# Changing a minibinder against a DUF2007 protein

The target is a DUF2007 domain-containing protein from Pseudomonadota.

Target sequence: MRTVYEASNSIEAHILQGFLMQEGIATQVVGAYLQGGMGELPAQGFVRLLVGEDDYERARAAIARWEAASPLP

Starting binder sequence: PSPREQAEAKAFLEEQAEKFAGMFAEGDERIAEAVLERYEESVAAVDRGEDVTAVRVRFLLQMRSLLPELLRRLQ

The predicted pose of the binder on its target:
Amino acid sequence: MRTVYEASNSIEAHILQGFLMQEGIATQVVGAYLQGGMGELPAQGFVRLLVGEDDYERARAAIARWEAASPLP
Amino acid sequence: PSPREQAEAKAFLEEQAEKFAGMFAEGDERIAEAVLERYEESVAAVDRGEDVTAVRVRFLLQMRSLLPELLRRLQ
């Protein structure tokens, strides 16, 4: 497993995970509650998305498209 | 899209919407309601025969667009 993206909160990470999953890329979110799960709010700091080695380049390309996507109305 | 593809898209949308509505409700019930409204609109789009990949991506982009307001309310 390799880190493909570092999100600033757990909600961002889970949204991007959904995007990668619908692209056919198995994704794991790490760090969402690693610091003891304090509070019911999104984790602060670096929440990482991990993909398999064989999916890394495809995931990076998909993330580039995701980041380039315009906000919807 | 085939009936199978439409069913798979609806299952995906339902799972994502339940997850995000739960997360967003911790911050603000009104934002969680917006998640459910987008979910219902997305299911209707699938039922109309819209491209299921486009509908799933659009829903996730809509979730991304709600995130700044949610984070502001949590701070």
């Amino acid at each position: 497993m390799r880190t493909v993206y570092e999100a600033s909160n757990s909600i961002e990470a889970h949204i991007l995970q959904g995007f990668l999953m619908q692209e056919g890329i198995a994704t794991q979110v790490v760090g969402a509650y690693l610091q003891g799960g304090m509070g019911e709010l999104p984790a602060q700091g670096f929440v990482r998305l991990l993909v398999g080695e064989d999916d890394y380049e495809r995931a990076r390309a998909a993330i580039a498209r995701w980041e380039a996507a315009s906000p919807l109305p | 899209p085939s009936p199978r593809e439409q069913a798979e898209a609806k299952a995906f949308l339902e799972e994502q919407a339940e997850k995000f509505a739960g997360m967003f409700a911790e911050g603000d019930e009104r934002i969680a309601e917006a998640v459910l409204e987008r979910y219902e609109e997305s299911v209707a789009a699938v039922d109309r025969g819209e491209d299921v990949t486009a509908v799933r991506v659009r829903f996730l982009l809509q979730m991304r667009s709600l995130l700044p307001e949610l984070l502001r309310r949590l701070q």

All structures and binding outcomes here are computed predictions, and none has been measured.

## The contacts around target Ile11

Is this binder improved by leucine in place of Phe24, on its first helix?

Result: It appears not; predicted binding worsens greatly. Phe24 rests against target Ile11, whereas leucine finds no steady partner, probably because it lacks the ring's reach. A new contact between binder Arg56 and target Gln22 does not compensate. The starting design remains the parent, the basis of each step until a change improves on it.

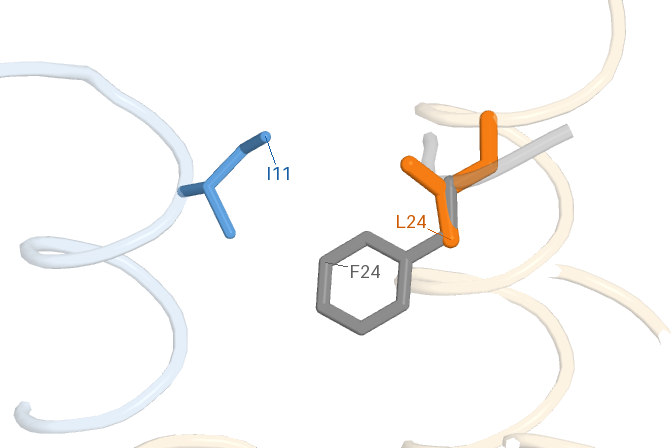
Leucine in place of Phe24 near target Ile11, with the old side chain gray, the new one orange and target residues blue. Throughout, dashed lines are the polar contacts of just the one model drawn; the description keeps to bonds found in a majority of the models.

Tighter or looser binding with asparagine in place of Leu67, on the binder's third helix?

Result: Much looser, by prediction. Leu67 lies against target Ile11 and Glu12, but with asparagine the binder cannot be placed reliably. A small polar amide is probably poor cover for the hydrophobic isoleucine.

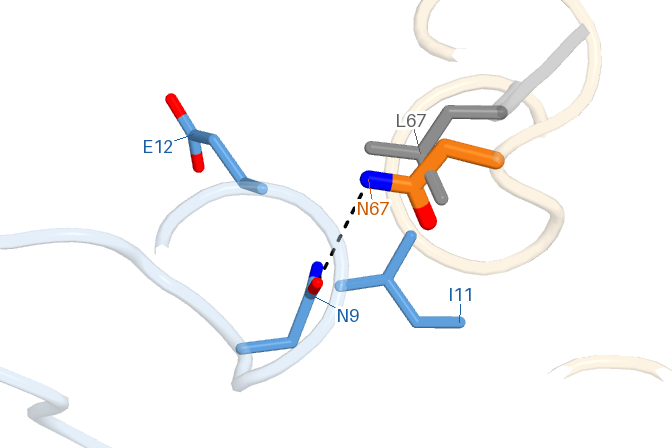
Asparagine in place of Leu67, with target Asn9, Ile11 and Glu12.

## The edge beside target Trp66

Does valine in place of Leu61, on the third helix, weaken the interaction?

Result: Yes, it weakens the predicted interaction. Leucine touches target Trp66, Ala69 and Leu72, while the shorter valine meets Trp66 and Pro71. Binder Arg56 gains a hydrogen bond to target Gln22, but binder Arg64 loses its bonds to the backbone of target Trp66 and Ala69. Leucine may help hold this stretch where Arg64 can reach it.

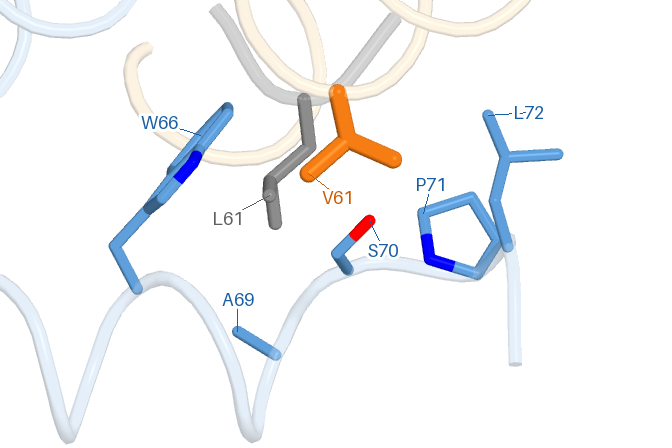
Valine in place of Leu61, with target Trp66, Ala69, Pro71 and Leu72.

## Along the target helix from Ile11 to Gln22

How does the binder compare with its parent when the first helix has leucine in place of Met23?

Result: It probably underperforms the parent. Methionine spans target Ile11 and His14, but leucine keeps only Ile11, and binder Phe12 also loses target Gln22. Methionine's flexible, unbranched chain seems the better fit.

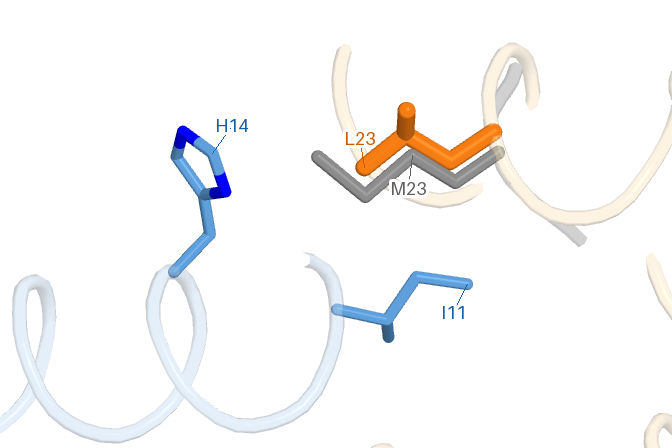
Leucine in place of Met23, with target Ile11 and His14.

Is the binder improved by phenylalanine in place of Met63, on the third helix?

Result: It appears not; predicted binding worsens sharply. Met63 sits against target Ile15, and the variant has no dependable bound arrangement. Both side chains are hydrophobic, so the rigid ring's shape is the likely trouble.

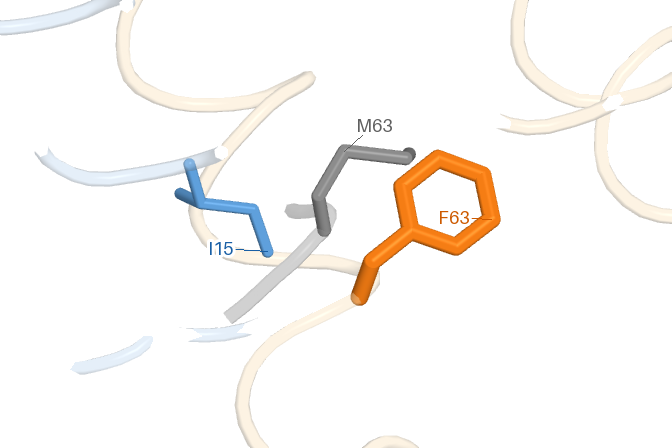
Phenylalanine in place of Met63, with target Ile15.

Tighter or looser binding with tryptophan in place of Met63?

Result: Far looser in the prediction. Methionine's contact with target Ile15 again gives way to an uncertain complex. Together, these steps suggest room for a pliable chain but little for an aromatic ring.

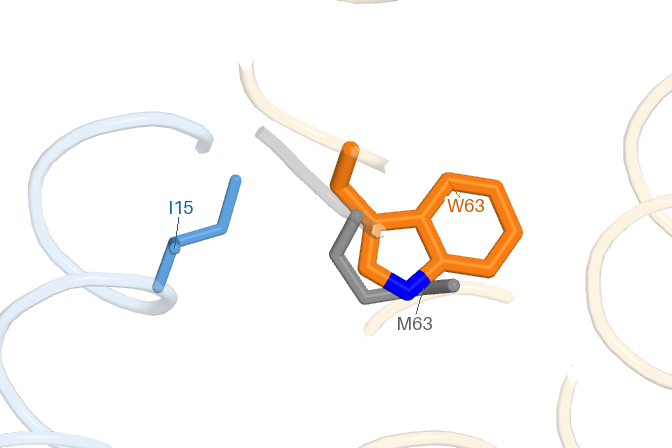
Tryptophan in place of Met63, with target Ile15.

Does arginine in place of Lys19, on the first helix, weaken the interaction?

Result: Yes, the modelled interaction weakens. Lysine lies along target His14. Arginine trades that contact for a hydrogen bond to target Gln17, while binder Arg56 picks up target Gln22. The packing surrendered may be worth more than either gain.

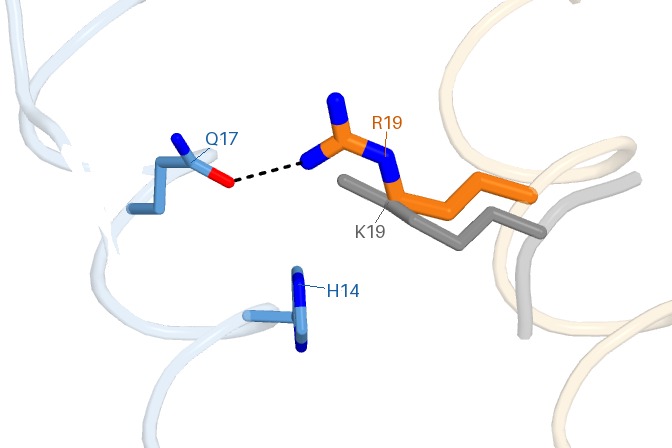
Arginine in place of Lys19, with target His14 and Gln17.

How does tryptophan in place of Leu60, on the third helix, compare with the parent?

Result: It probably underperforms by a wide margin. Leu60 nestles against target Gly18, Phe19 and Trp66, but the variant finds no convincing way to dock. Glycine's lack of a side chain likely leaves a hollow, which tryptophan's fused rings may overfill.

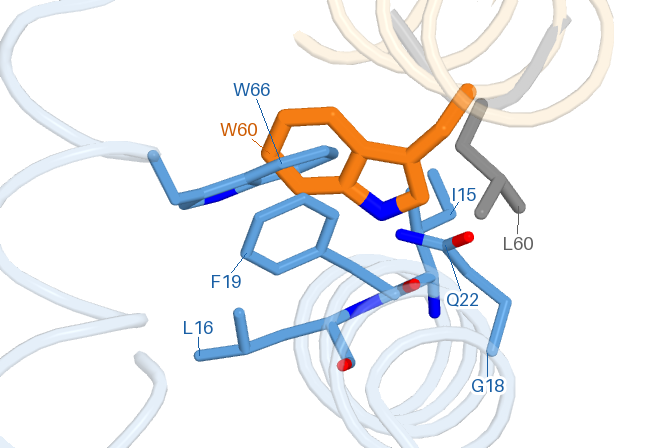
Tryptophan in place of Leu60, laid onto the parent's pose, with target Ile15, Gly18, Phe19, Gln22 and Trp66.

Is the binder improved by arginine in place of Val57, a turn earlier on that helix?

Result: It appears not; computed binding is much worse. Valine fits against target Phe19 and Gln22, which arginine only grazes, and binder Leu61 loses target Ala69. A long, charged chain seems ill suited to this compact, partly aromatic spot.

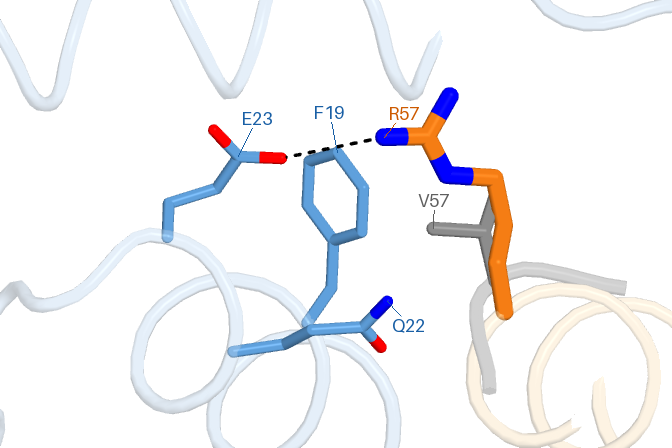
Arginine in place of Val57, with target Phe19, Gln22 and Glu23.

Tighter or looser binding with tyrosine in place of Met23, on the first helix?

Result: Looser, as modelled. Tyrosine keeps methionine's contacts with target Ile11 and His14 and adds a hydrogen bond to His14. The contacts do not explain the decline.

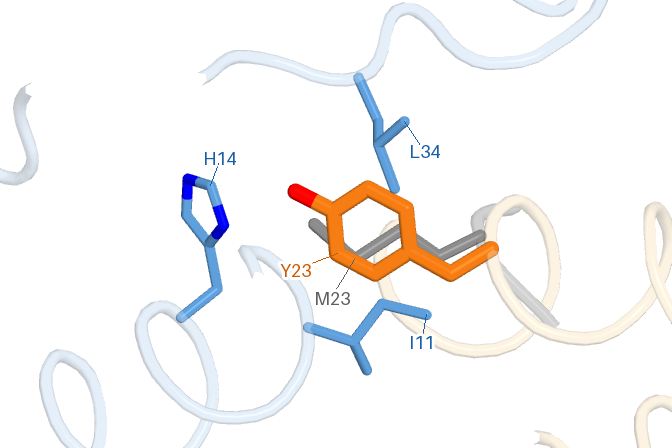
Tyrosine in place of Met23, with target Ile11, His14 and Leu34.

Does isoleucine in place of Val57, on the third helix, weaken the interaction?

Result: Yes, the predicted interaction weakens greatly. Isoleucine keeps target Phe19 but loses Gln22, which binder Arg56 now touches. Binder Leu60 leaves target Gly18, and binder Arg64 exchanges its backbone hydrogen bonds with target Trp66 and Ala69 for a bond to Ser70. One extra carbon may be enough to shift how the helix sits.

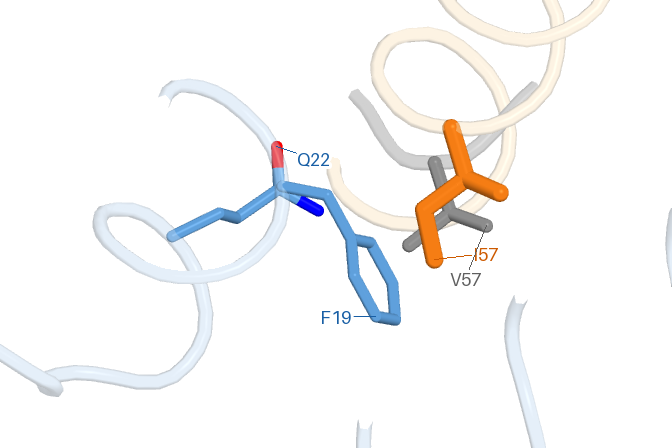
Isoleucine in place of Val57, with target Phe19 and Gln22.

## Near the target's Glu40 loop

How does valine in place of Gly27, on the first helix, compare with the parent?

Result: It probably outperforms the parent, and it becomes the new one. Neither residue touches the target steadily, and binder Glu26 now sits near the similarly charged target Glu40, so the contacts do not explain the gain. Replacing a flexible glycine might steady the binder's own backbone.

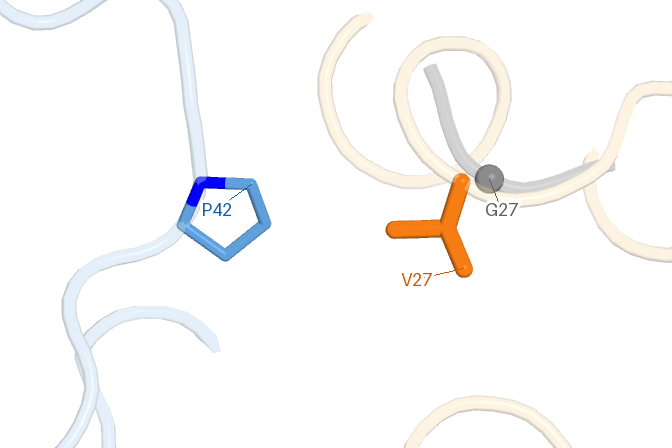
Valine in place of Gly27, with target Pro42.

Is this binder improved by leucine in place of Glu26, next door?

Result: It appears not; predicted binding falls steeply. Leucine removes the negative charge beside target Glu40 but makes no lasting contact of its own. Relieving repulsion would ordinarily help, so the cause is unclear. Glutamate may simply suit a water-facing position better.

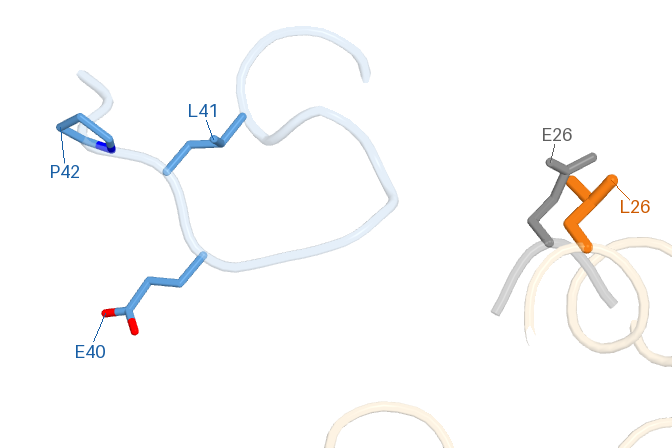
Leucine in place of Glu26, with target Glu40, Leu41 and Pro42.

## The face of the binder's third helix

Tighter or looser binding with tyrosine in place of Arg64?

Result: Much looser, by prediction. In this parent Arg64 leans on target Trp66, while with tyrosine the binder's placement becomes uncertain. A positive side chain can interact favorably with a tryptophan ring, an attraction that neutral tyrosine may not replace.

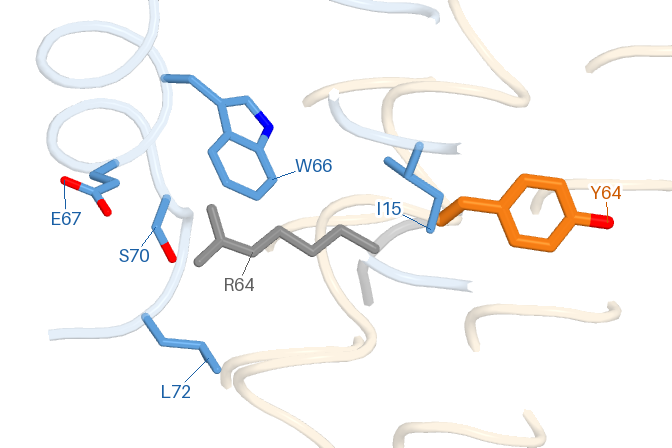
Tyrosine in place of Arg64, with target Ile15, Trp66, Glu67, Ser70 and Leu72.

Does glutamine in place of Leu60 weaken the interaction?

Result: Yes, the computed interaction weakens. Glutamine keeps leucine's contacts with target Gly18, Phe19 and Trp66 and hydrogen-bonds to the backbone of Ile15. Binder Arg56 also touches and bonds to target Gln22, and binder Leu61 reaches target Leu72. The cost of burying a polar amide among aromatic rings probably outweighs these additions.

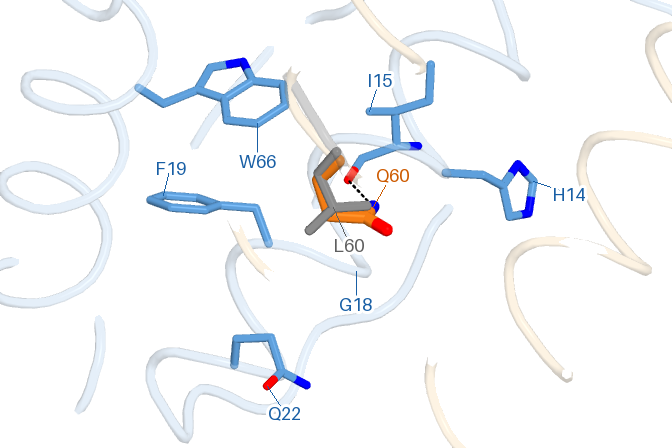
Glutamine in place of Leu60, with target Ile15, Gly18, Phe19, Gln22 and Trp66.

How does glutamine in place of Arg56 compare with the parent?

Result: It probably matches the parent, and the change is not kept. Both side chains only brush target Gln22, which suggests that the charge matters little here. Binder Leu61 and Gln62 gain contact with target Leu72, to no evident benefit.

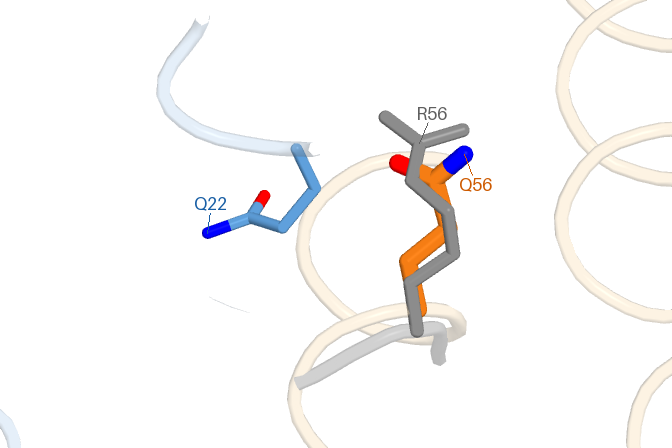
Glutamine in place of Arg56, with target Gln22.

Is the binder improved by lysine in place of Leu67?

Result: It appears not; expected binding is far weaker. Leucine covers target Ile11, Glu12 and Ile15 in this parent, and lysine holds none of them, despite Glu12's opposite charge. Among other shifts, binder Leu61 moves from target Ala69 to Ser70, and binder Arg56 bonds to target Gln22. As with asparagine, lost hydrophobic cover is the likely cause.

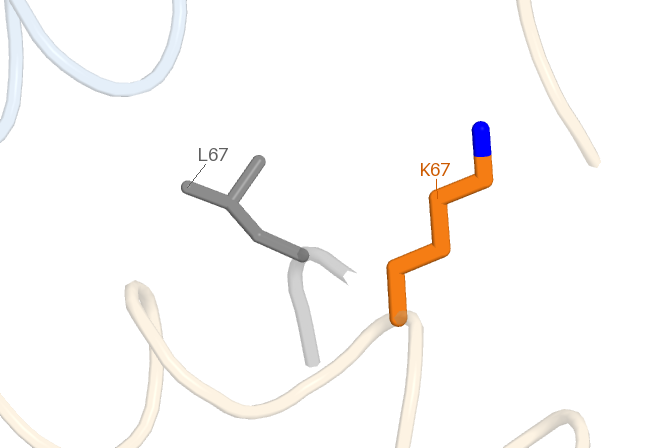
Lysine in place of Leu67, with the parent laid onto the new pose and no target residue near enough to draw.

Tighter or looser binding with phenylalanine in place of Leu60?

Result: Tighter, as predicted, and this design becomes the parent. The ring keeps target Gly18, Phe19 and Trp66 and extends to Gln22. Binder Lys19 gains a hydrogen bond to target Gln17, and binder Arg56 and Leu61 meet target Gln22 and Leu72 respectively, though binder Phe12 loses target Gly18. A single ring plausibly fills the hollow better than leucine, without tryptophan's bulk or glutamine's polarity.

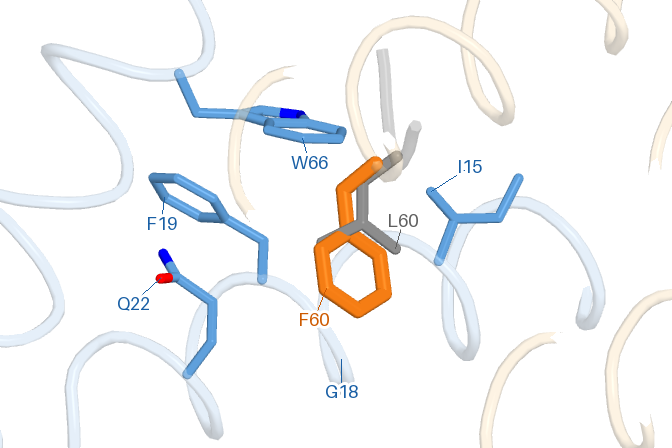
Phenylalanine in place of Leu60, with target Ile15, Gly18, Phe19, Gln22 and Trp66.

Does phenylalanine in place of Arg64 weaken the interaction?

Result: Yes, the predicted interaction weakens severely, so the parent stays. Here Arg64 rests on target Trp66 and hydrogen-bonds to the backbone of Trp66 and Ala69. Phenylalanine cannot form those bonds, and no trustworthy complex emerges. Like tyrosine, it probably lacks the reach and charge this site favors.

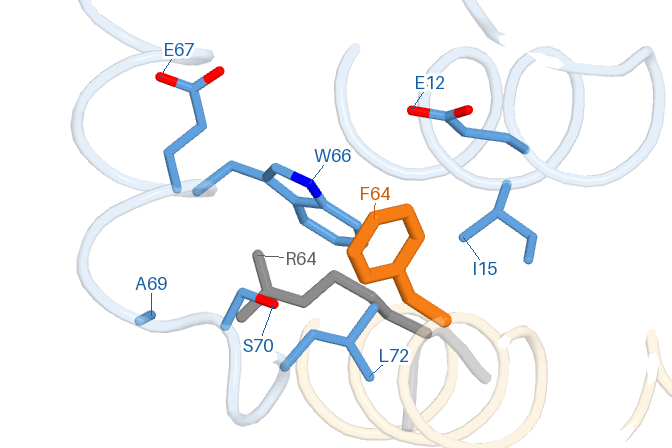
Phenylalanine in place of Arg64, with target residues including Trp66, Glu67, Ala69 and Ser70.

## The interface as a whole

The best design carries valine in place of Gly27 and phenylalanine in place of Leu60, and is predicted to bind far better than the starting design.

Final binder sequence: PSPREQAEAKAFLEEQAEKFAGMFAEVDERIAEAVLERYEESVAAVDRGEDVTAVRVRFFLQMRSLLPELLRRLQ

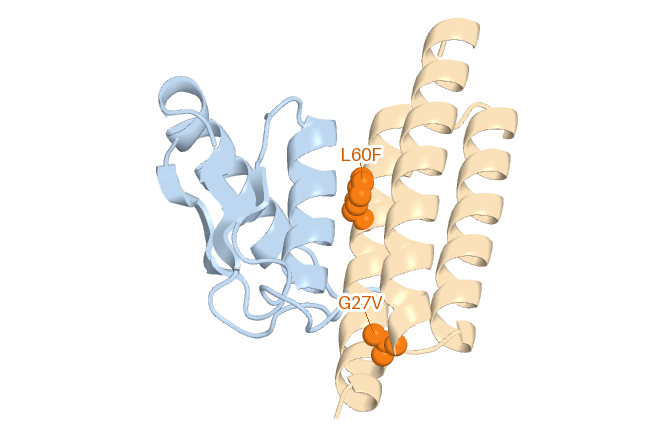
The final complex, with the target pale blue, the binder pale orange and the changed side chains, Val27 and Phe60, as orange spheres.

The predictions favor a closely fitted, largely hydrophobic third helix. On the binder, that means phenylalanine at 60 over target Gly18, Phe19 and Trp66, a compact valine at 57, leucine at 61, flexible methionine at 63, and leucine at 67 to cover target Ile11. Binder Arg64 adds a long, positive side chain that reaches target Trp66 and the nearby backbone.

On the binder's first helix, they favor Phe24 against target Ile11, with Lys19 and Met23 against target His14. They also prefer glutamate at 26 and valine at 27, although neither packs steadily against the target.

The changes they disfavor in the binder are polar residues at 60 or 67, aromatic rings at 63 or 64, tryptophan at 60, larger side chains at 57 and smaller ones at 24 or 61. An added hydrogen bond is no assurance of progress: on this target, predicted binding seems to depend more on a side chain's size, shape and hydrophobic fit.